Side-chain replacements in a minibinder against a TusA family sulfurtransferase

Target, a TusA family protein from Synechococcaceae (possibly one domain of it): MNAAVPAASGGGDQTPEEAPEQIAIAACLDLVGTPCPLNFIRTRLALERIPDGAWLQVDLDPGEPLTMVSQGIAADGHGLRQAARNDGSVRLWIRRHGA

Starting minibinder, 83 residues: SEEEKAEREVEKWVKEYFEKKEDNINSEEDIIELNRRANRRFEEAIKKIKDEEIKRMYKEAFKKVMIEVLREWLEKVEEKEAQ

This is the structural model for those sequences.
């Protein structure tokens, strides 16, 4: 198994303050430990419950959970940013794109 | 098409599987456990399929159907908790 280094390659930047614009978080969802596809389903439901253009924060396991949620959210047309956390989980910030 | 037939067969099986367990579905944890068990049974059922194209067709159908069924049950459980 490869211990691939994810997005944060520049230094010690594993926190939500890494967002280049100040992100106003409308909701937070902790999905560490939640298996696929429930993690993706929960993310989509949470997005439906926030205003268009608002941001959802989601914490996920790396690997398949991250891949599935990221690909599904991008396919739905939402904006996506991510950062690694100190405990090995990944934090996503998803900007809802209105239909 | 064969793909549409696979989706209908899988949809019937998955919906009936969850409905037979309805009294035991009271939380997200129950749904997670049933998802795990359904995946295990599905993988066992398709091991006998030798044709890789047919096997992929059933796997794709299962993924699509499970997402919709799990969503429906998650919404039901959330409504109970909100009361």
């Amino acid at each position: 198994m490869n211990a691939a280094v994810p997005a944060a390659s520049g230094g010690g930047d594993q926190t939500p303050e890494e967002a280049p614009e100040q992100i106003a978080i409308a909701a937070c969802l902790d999905l560490v430990g939640t298996p696929c596809p429930l993690n993706f389903i929960r993310t989509r439901l949470a997005l439906e419950r926030i205003p268009d253009g608002a941001w959802l924060q989601v914490d996920l396991d790396p690997g398949e959970p991250l891949t599935m949620v990221s690909q599904g959210i991008a396919a739905d047309g939402h904006g996506l940013r991510q950062a690694a956390r100190n405990d090995g989980s990944v934090r996503l910030w998803i900007r809802r794109h209105g239909a | 098409s064969e793909e549409e037939k696979a989706e209908r067969e899988v949809e019937k099986w998955v919906k009936e599987y969850f409905e037979k367990k309805e009294d035991n579905i009271n939380s997200e944890e129950d749904i997670i456990e049933l998802n795990r068990r359904a995946n295990r049974r599905f993988e066992e059922a398709i091991k006998k399929i030798k044709d890789e194209e047919i096997k992929r067709m059933y796997k794709e159908a299962f993924k699509k159907v499970m997402i919709e069924v799990l969503r429906e049950w998650l919404e039901k459980v959330e409504e109970k908790e909100a009361q």

The site comprises a target loop, G33 to P37, and the following helix, which presents hydrophobic L38, I41 and L45 beside charged R42 and R49. At the start, binder helix 2 meets target P35, L38 and R42, while helix 3 runs from target P37 to R49. All structures and outcomes here are computed rather than measured, with each replacement's effect inferred from how a structure prediction model rates the interface.

1. Under F42W, the predicted affinity of this binder barely moves. Binder position 42, on helix 2, makes no lasting target contact as either phenylalanine or tryptophan, so the larger ring apparently has nothing to engage. The starting design remains the current lead.

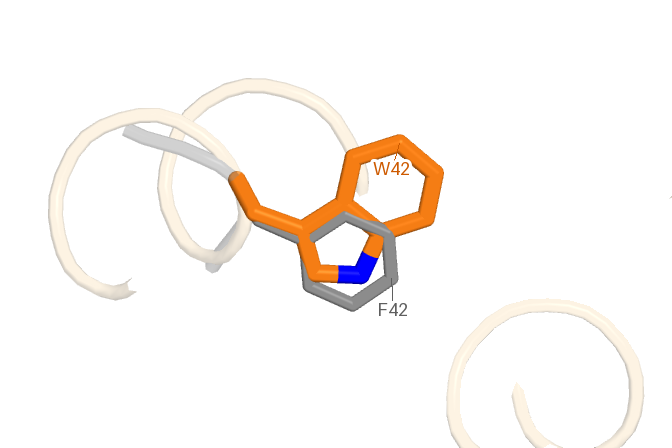
Binder F42W, with no target residue near enough to draw; close-ups show the old side chain in gray, the new in orange and target residues in blue. The close-ups each come from a single predicted structure, whose polar contacts are dashed; a bond that most other predictions lack is treated as absent in the text.

2. The L74Y variant's predicted affinity sinks below that of the current lead. Binder L74, on helix 3, rests against target L38 and R42. The mutant cannot be placed reliably, so its contacts are unknown, but a bulky phenol may fit poorly where leucine sits. L74 stays.

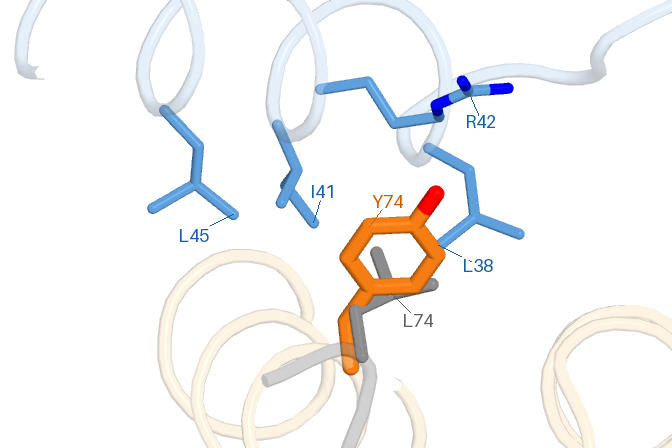
Binder L74Y with target L38, I41, R42 and L45.

3. With K63M, the modelled affinity of the binder for the target rises sharply. On helix 3, K63 has no stable partner, whereas M63 lies against target C36 and P37. An uncharged, flexible side chain plausibly suits this nonpolar patch better than lysine. Binder N35 also settles against target P35 and hydrogen-bonds to the backbone of C36 and L38, while binder R71 and E75 release target L45. This mutant becomes the current lead.

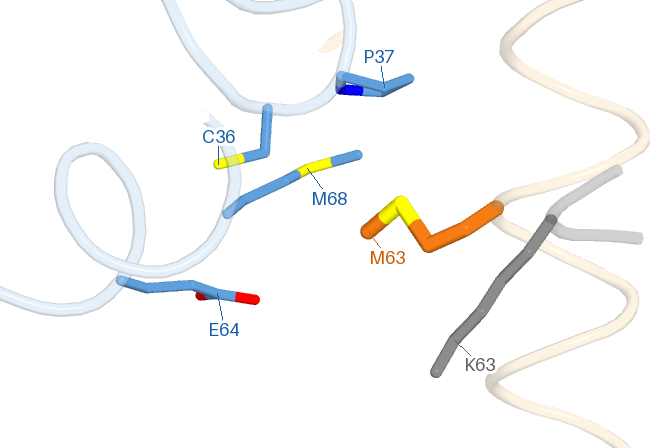
Binder K63M with target C36, P37, E64 and M68.

4. Given E28D, the model would expect greatly diminished binding. Binder E28, on helix 2, lies along target R42 and forms a salt bridge with it. Aspartate, a methylene shorter, keeps the bridge but loses the packing, and binder I32 leaves target P35. Charge alone therefore seems insufficient here, and E28 is kept.

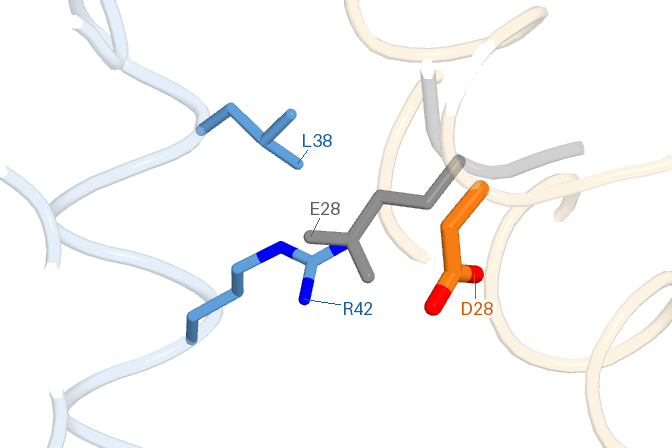
Binder E28D with target L38 and R42.

5. Versus the current lead, N35M is predicted to bind far worse. On helix 2, the N35 amide hydrogen-bonds to the target backbone at C36 and L38, a role methionine cannot fill. That loss is a likely cause, although the mutant yields no trustworthy arrangement to inspect. The replacement is dropped.

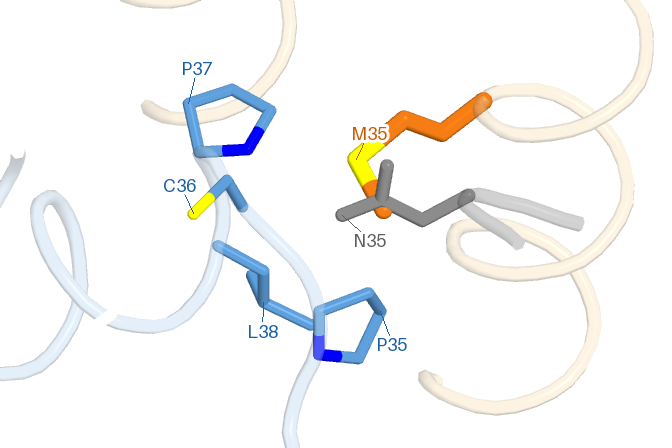
Binder N35M with target P35, C36, P37 and L38.

6. Under I31L, the computed affinity moves upward. Binder I31, on helix 2, sits against target L38, which the new leucine only grazes. The contacts do not explain the gain, though leucine's greater preference for helices may contribute. I31L joins K63M in the current lead.

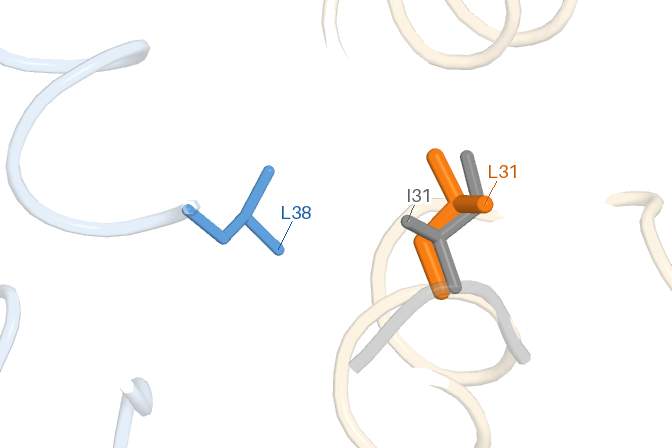
Binder I31L with target L38.

7. The N35F variant's expected affinity sinks far below that of the current lead. The ring leans on target C36 and P37 but cannot reproduce asparagine's backbone hydrogen bonds. Binder R36 and N39 also lose their bonds to the target backbone at G33 and C36, and R36 leaves target P35. New packing of binder E28 on target L38 and binder I67 on target I41 apparently cannot compensate. N35 stays.

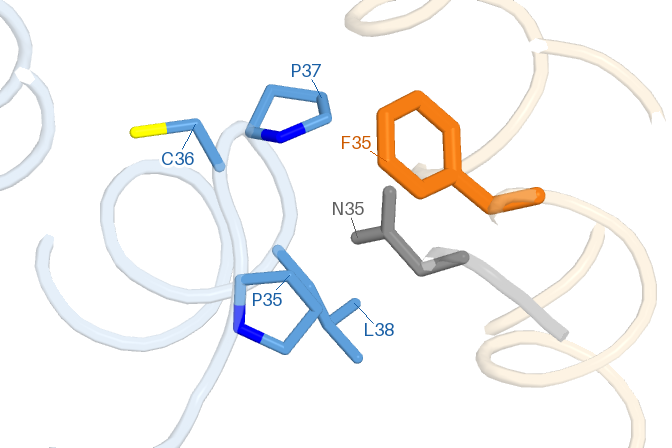
Binder N35F with target P35, C36, P37 and L38.

8. With E75L, predicted affinity for the target rises. Binder E75, on helix 3, has no persistent contact in the current lead, while leucine reaches target L45. Covering that hydrophobic side chain with another plausibly accounts for the gain. The current lead now carries I31L, K63M and E75L.

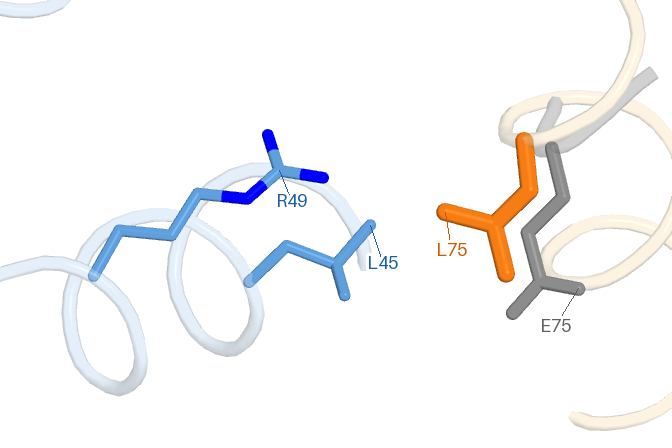
Binder E75L with target L45 and R49.

9. Given N35F, now alongside L75, the model would expect much weaker binding. Phenylalanine trades asparagine's backbone bonds for contact with target P37. Binder R36 again leaves target P35, and binder N39 loses its bond to target C36. Although binder I67 and R71 pick up target I41 and L45, packing on the helix seems no substitute for holding the loop. The mutant is set aside.

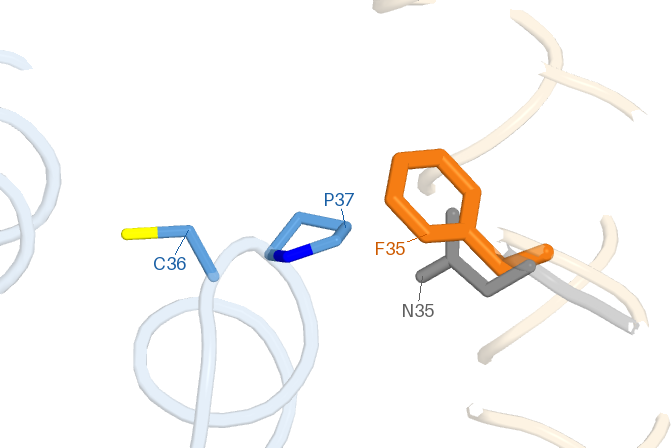
Binder N35F with target C36 and P37, the old binder superimposed on the new pose.

10. Versus the current lead, I67G is predicted to bind about equally well. Binder I67, on helix 3, touches target P37, F40 and M68, whereas glycine only skims P37 and I41. Binder M63 gains target C36, and binder L70 shifts from target I41 to L38, which may offset the missing side chain. I67 is retained.

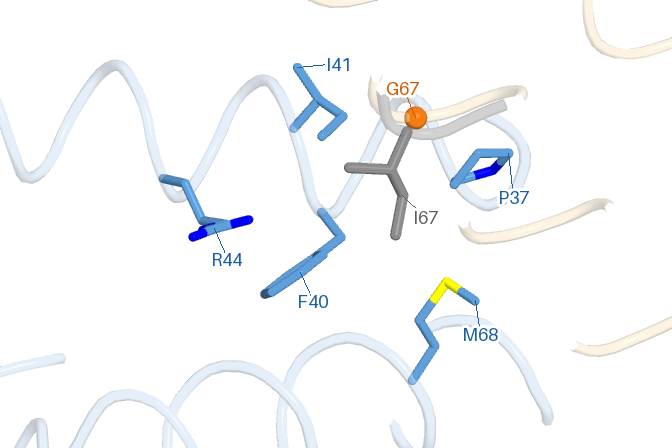
Binder I67G with target P37, F40, I41, R44 and M68.

11. Under I32K, modelled affinity hardly moves. On helix 2, lysine preserves isoleucine's contact with target P35 and adds T34, while binder L75 slips off target L45. Lysine's methylene chain can probably stand in for a hydrophobic residue here. The current lead is unchanged.

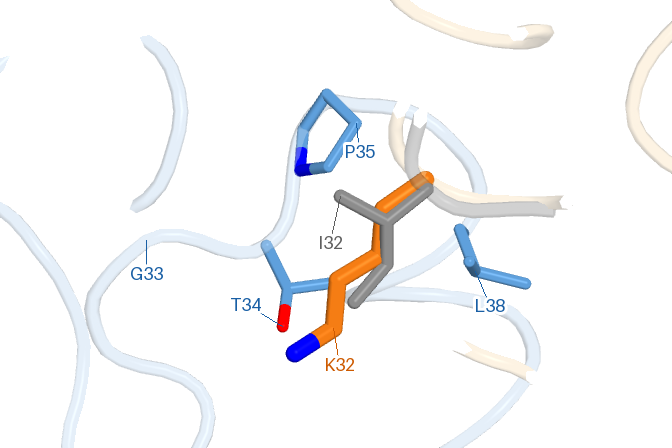
Binder I32K with target G33, T34, P35 and L38.

12. The R71K variant's predicted affinity stays roughly level with that of the current lead. Either side chain at this helix 3 position rests on target I41, suggesting that the aliphatic stem matters more than the kind of charged tip. R71 remains.

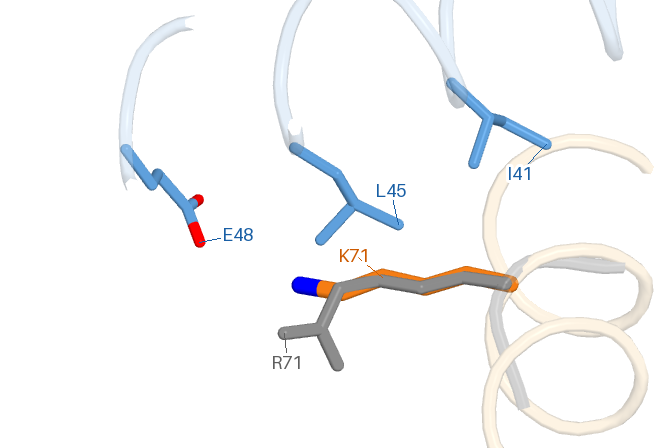
Binder R71K with target I41, L45 and E48.

13. With N35E, the computed affinity falls steeply. Glutamate touches target P37 but makes none of asparagine's backbone bonds, perhaps because it is longer, charged and lacks a side-chain donor. Binder R36 loses target G33 and P35, and binder E28 no longer lies along target R42, although binder R71 gains target L45. N35 is kept.

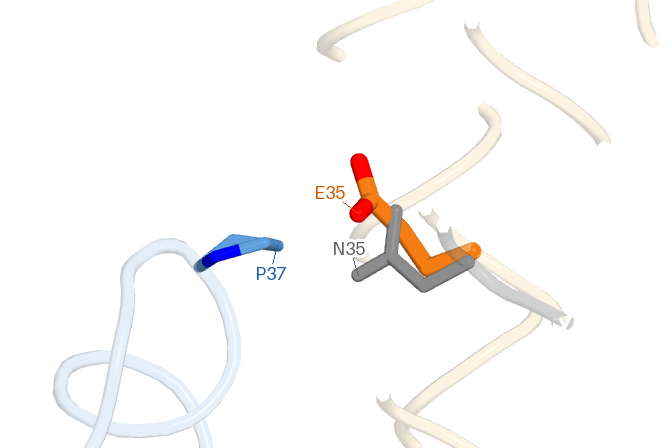
Binder N35E with target P37, the old binder superimposed on the new pose.

14. Given L75D, the model would expect diminished binding. Short, charged aspartate gives up leucine's contact with target L45, consistent with a need for nonpolar reach here. Binder L74 also loses target R42, while binder M63 and R71 gain target C36 and L45, respectively. L75 stays.

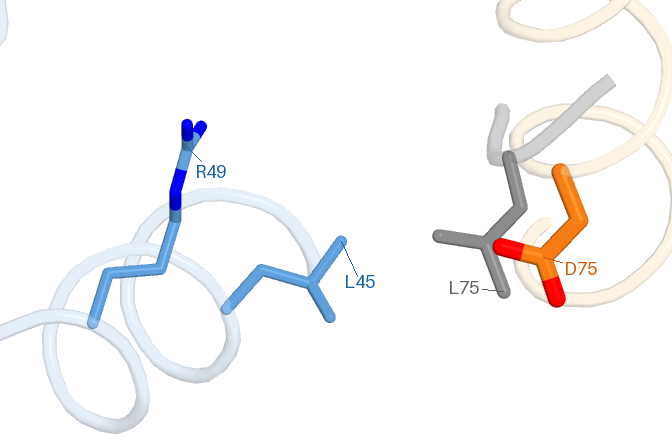
Binder L75D with target L45 and R49.

15. Versus the current lead, N35H is predicted to bind worse. Histidine can donate and accept hydrogen bonds, yet it sits against target P37 without asparagine's backbone bonds, so geometry appears to matter as well as polarity. Binder R36 loses target G33 and P35, binder E28 loses its packing against target R42, and binder I67 gains target I41. The replacement is not carried forward.

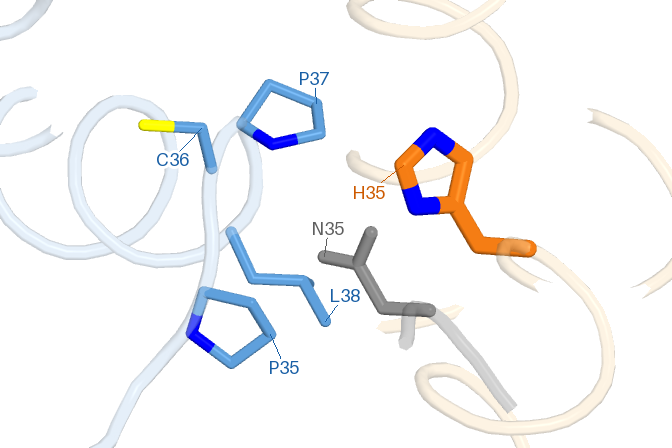
Binder N35H with target P35, C36, P37 and L38.

16. Under L75V, the expected affinity moves downward. Valine is hydrophobic but shorter than leucine and makes no sustained contact with target L45. Taken with glutamate and aspartate, this suggests that the position needs both length and nonpolar character. The current lead keeps L75.

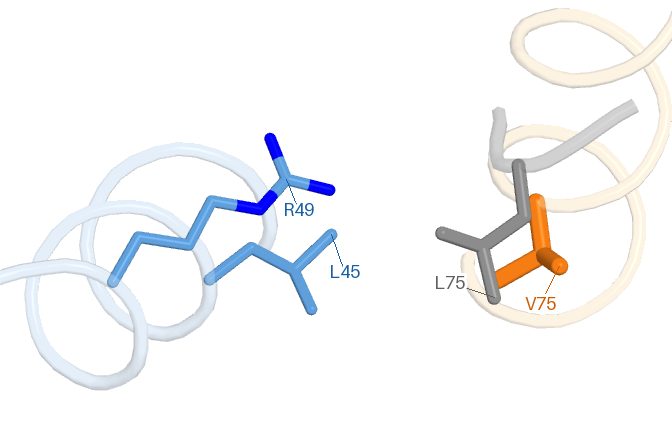
Binder L75V with target L45 and R49.

17. The N39D variant's modelled affinity sinks below that of the current lead. Binder N39, on helix 2, hydrogen-bonds to the backbone of target C36, a residue that aspartate only brushes. The side chains are similar in size, so the lost amide donor or the added charge is the likely cause. N39 remains.

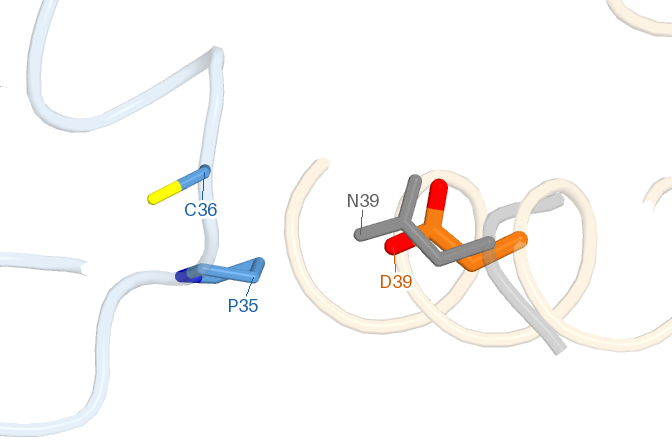
Binder N39D with target P35 and C36.

18. With E28Y, predicted affinity stays about where it was. Tyrosine forfeits the salt bridge but hydrogen-bonds to target T34 and R42 and lies against L38 and R42, while binder L74 loses target R42. Set beside E28D, this suggests that reaching along the arginine matters more than carrying a negative charge. E28 is retained.

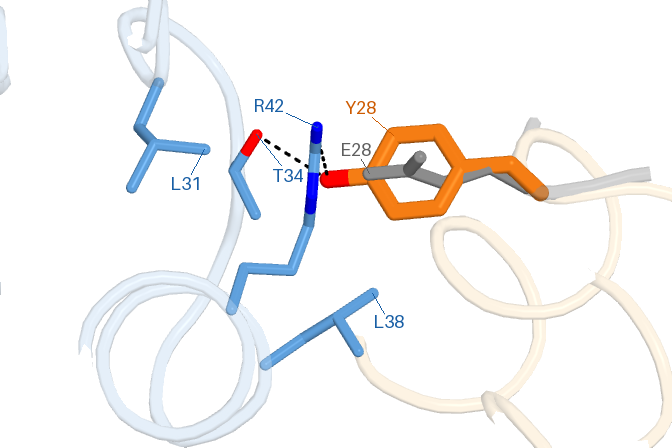
Binder E28Y with target L31, T34, L38 and R42.

The best design carries I31L, K63M and E75L. Its interface is modelled with confidence, and it is predicted to bind far better than the starting design.

Final sequence: SEEEKAEREVEKWVKEYFEKKEDNINSEEDLIELNRRANRRFEEAIKKIKDEEIKRMYKEAFMKVMIEVLREWLLKVEEKEAQ

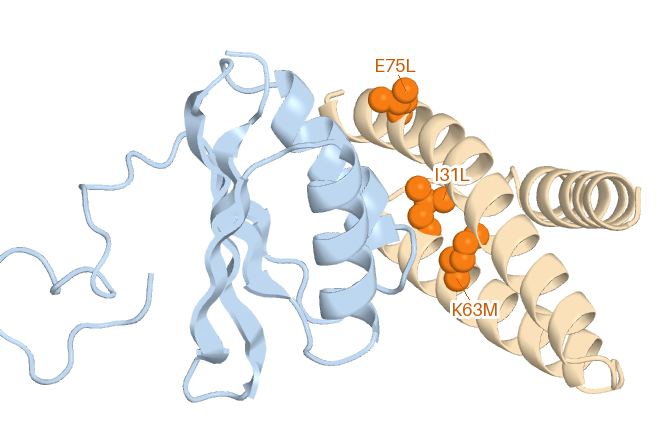
The final complex, with the target in pale blue, the binder in pale orange and the side chains that differ from the start as orange spheres.

At the target loop, the predictions favor amides on binder helix 2 that hydrogen-bond to the backbone: asparagine at 35 above all, and at 39, accompanied by R36. Binder position 28 appears to need enough length to lie along target R42, as glutamate or tyrosine does, and leucine is preferred to isoleucine at 31.

On binder helix 3, they favor methionine at 63 against target P37, leucine at 74 against target R42 and L45, and leucine at 75 against target L45. Binder M66 and L70 on target P37, and the salt bridge from binder E78 to target R49, complete the interface but are untested. The binder tolerates lysine at 32 or 71, tryptophan at 42 and glycine at 67, without predicted gain. The predictions argue against methionine, phenylalanine, glutamate or histidine at 35, aspartate at 28, 39 or 75, tyrosine at 74 and valine at 75.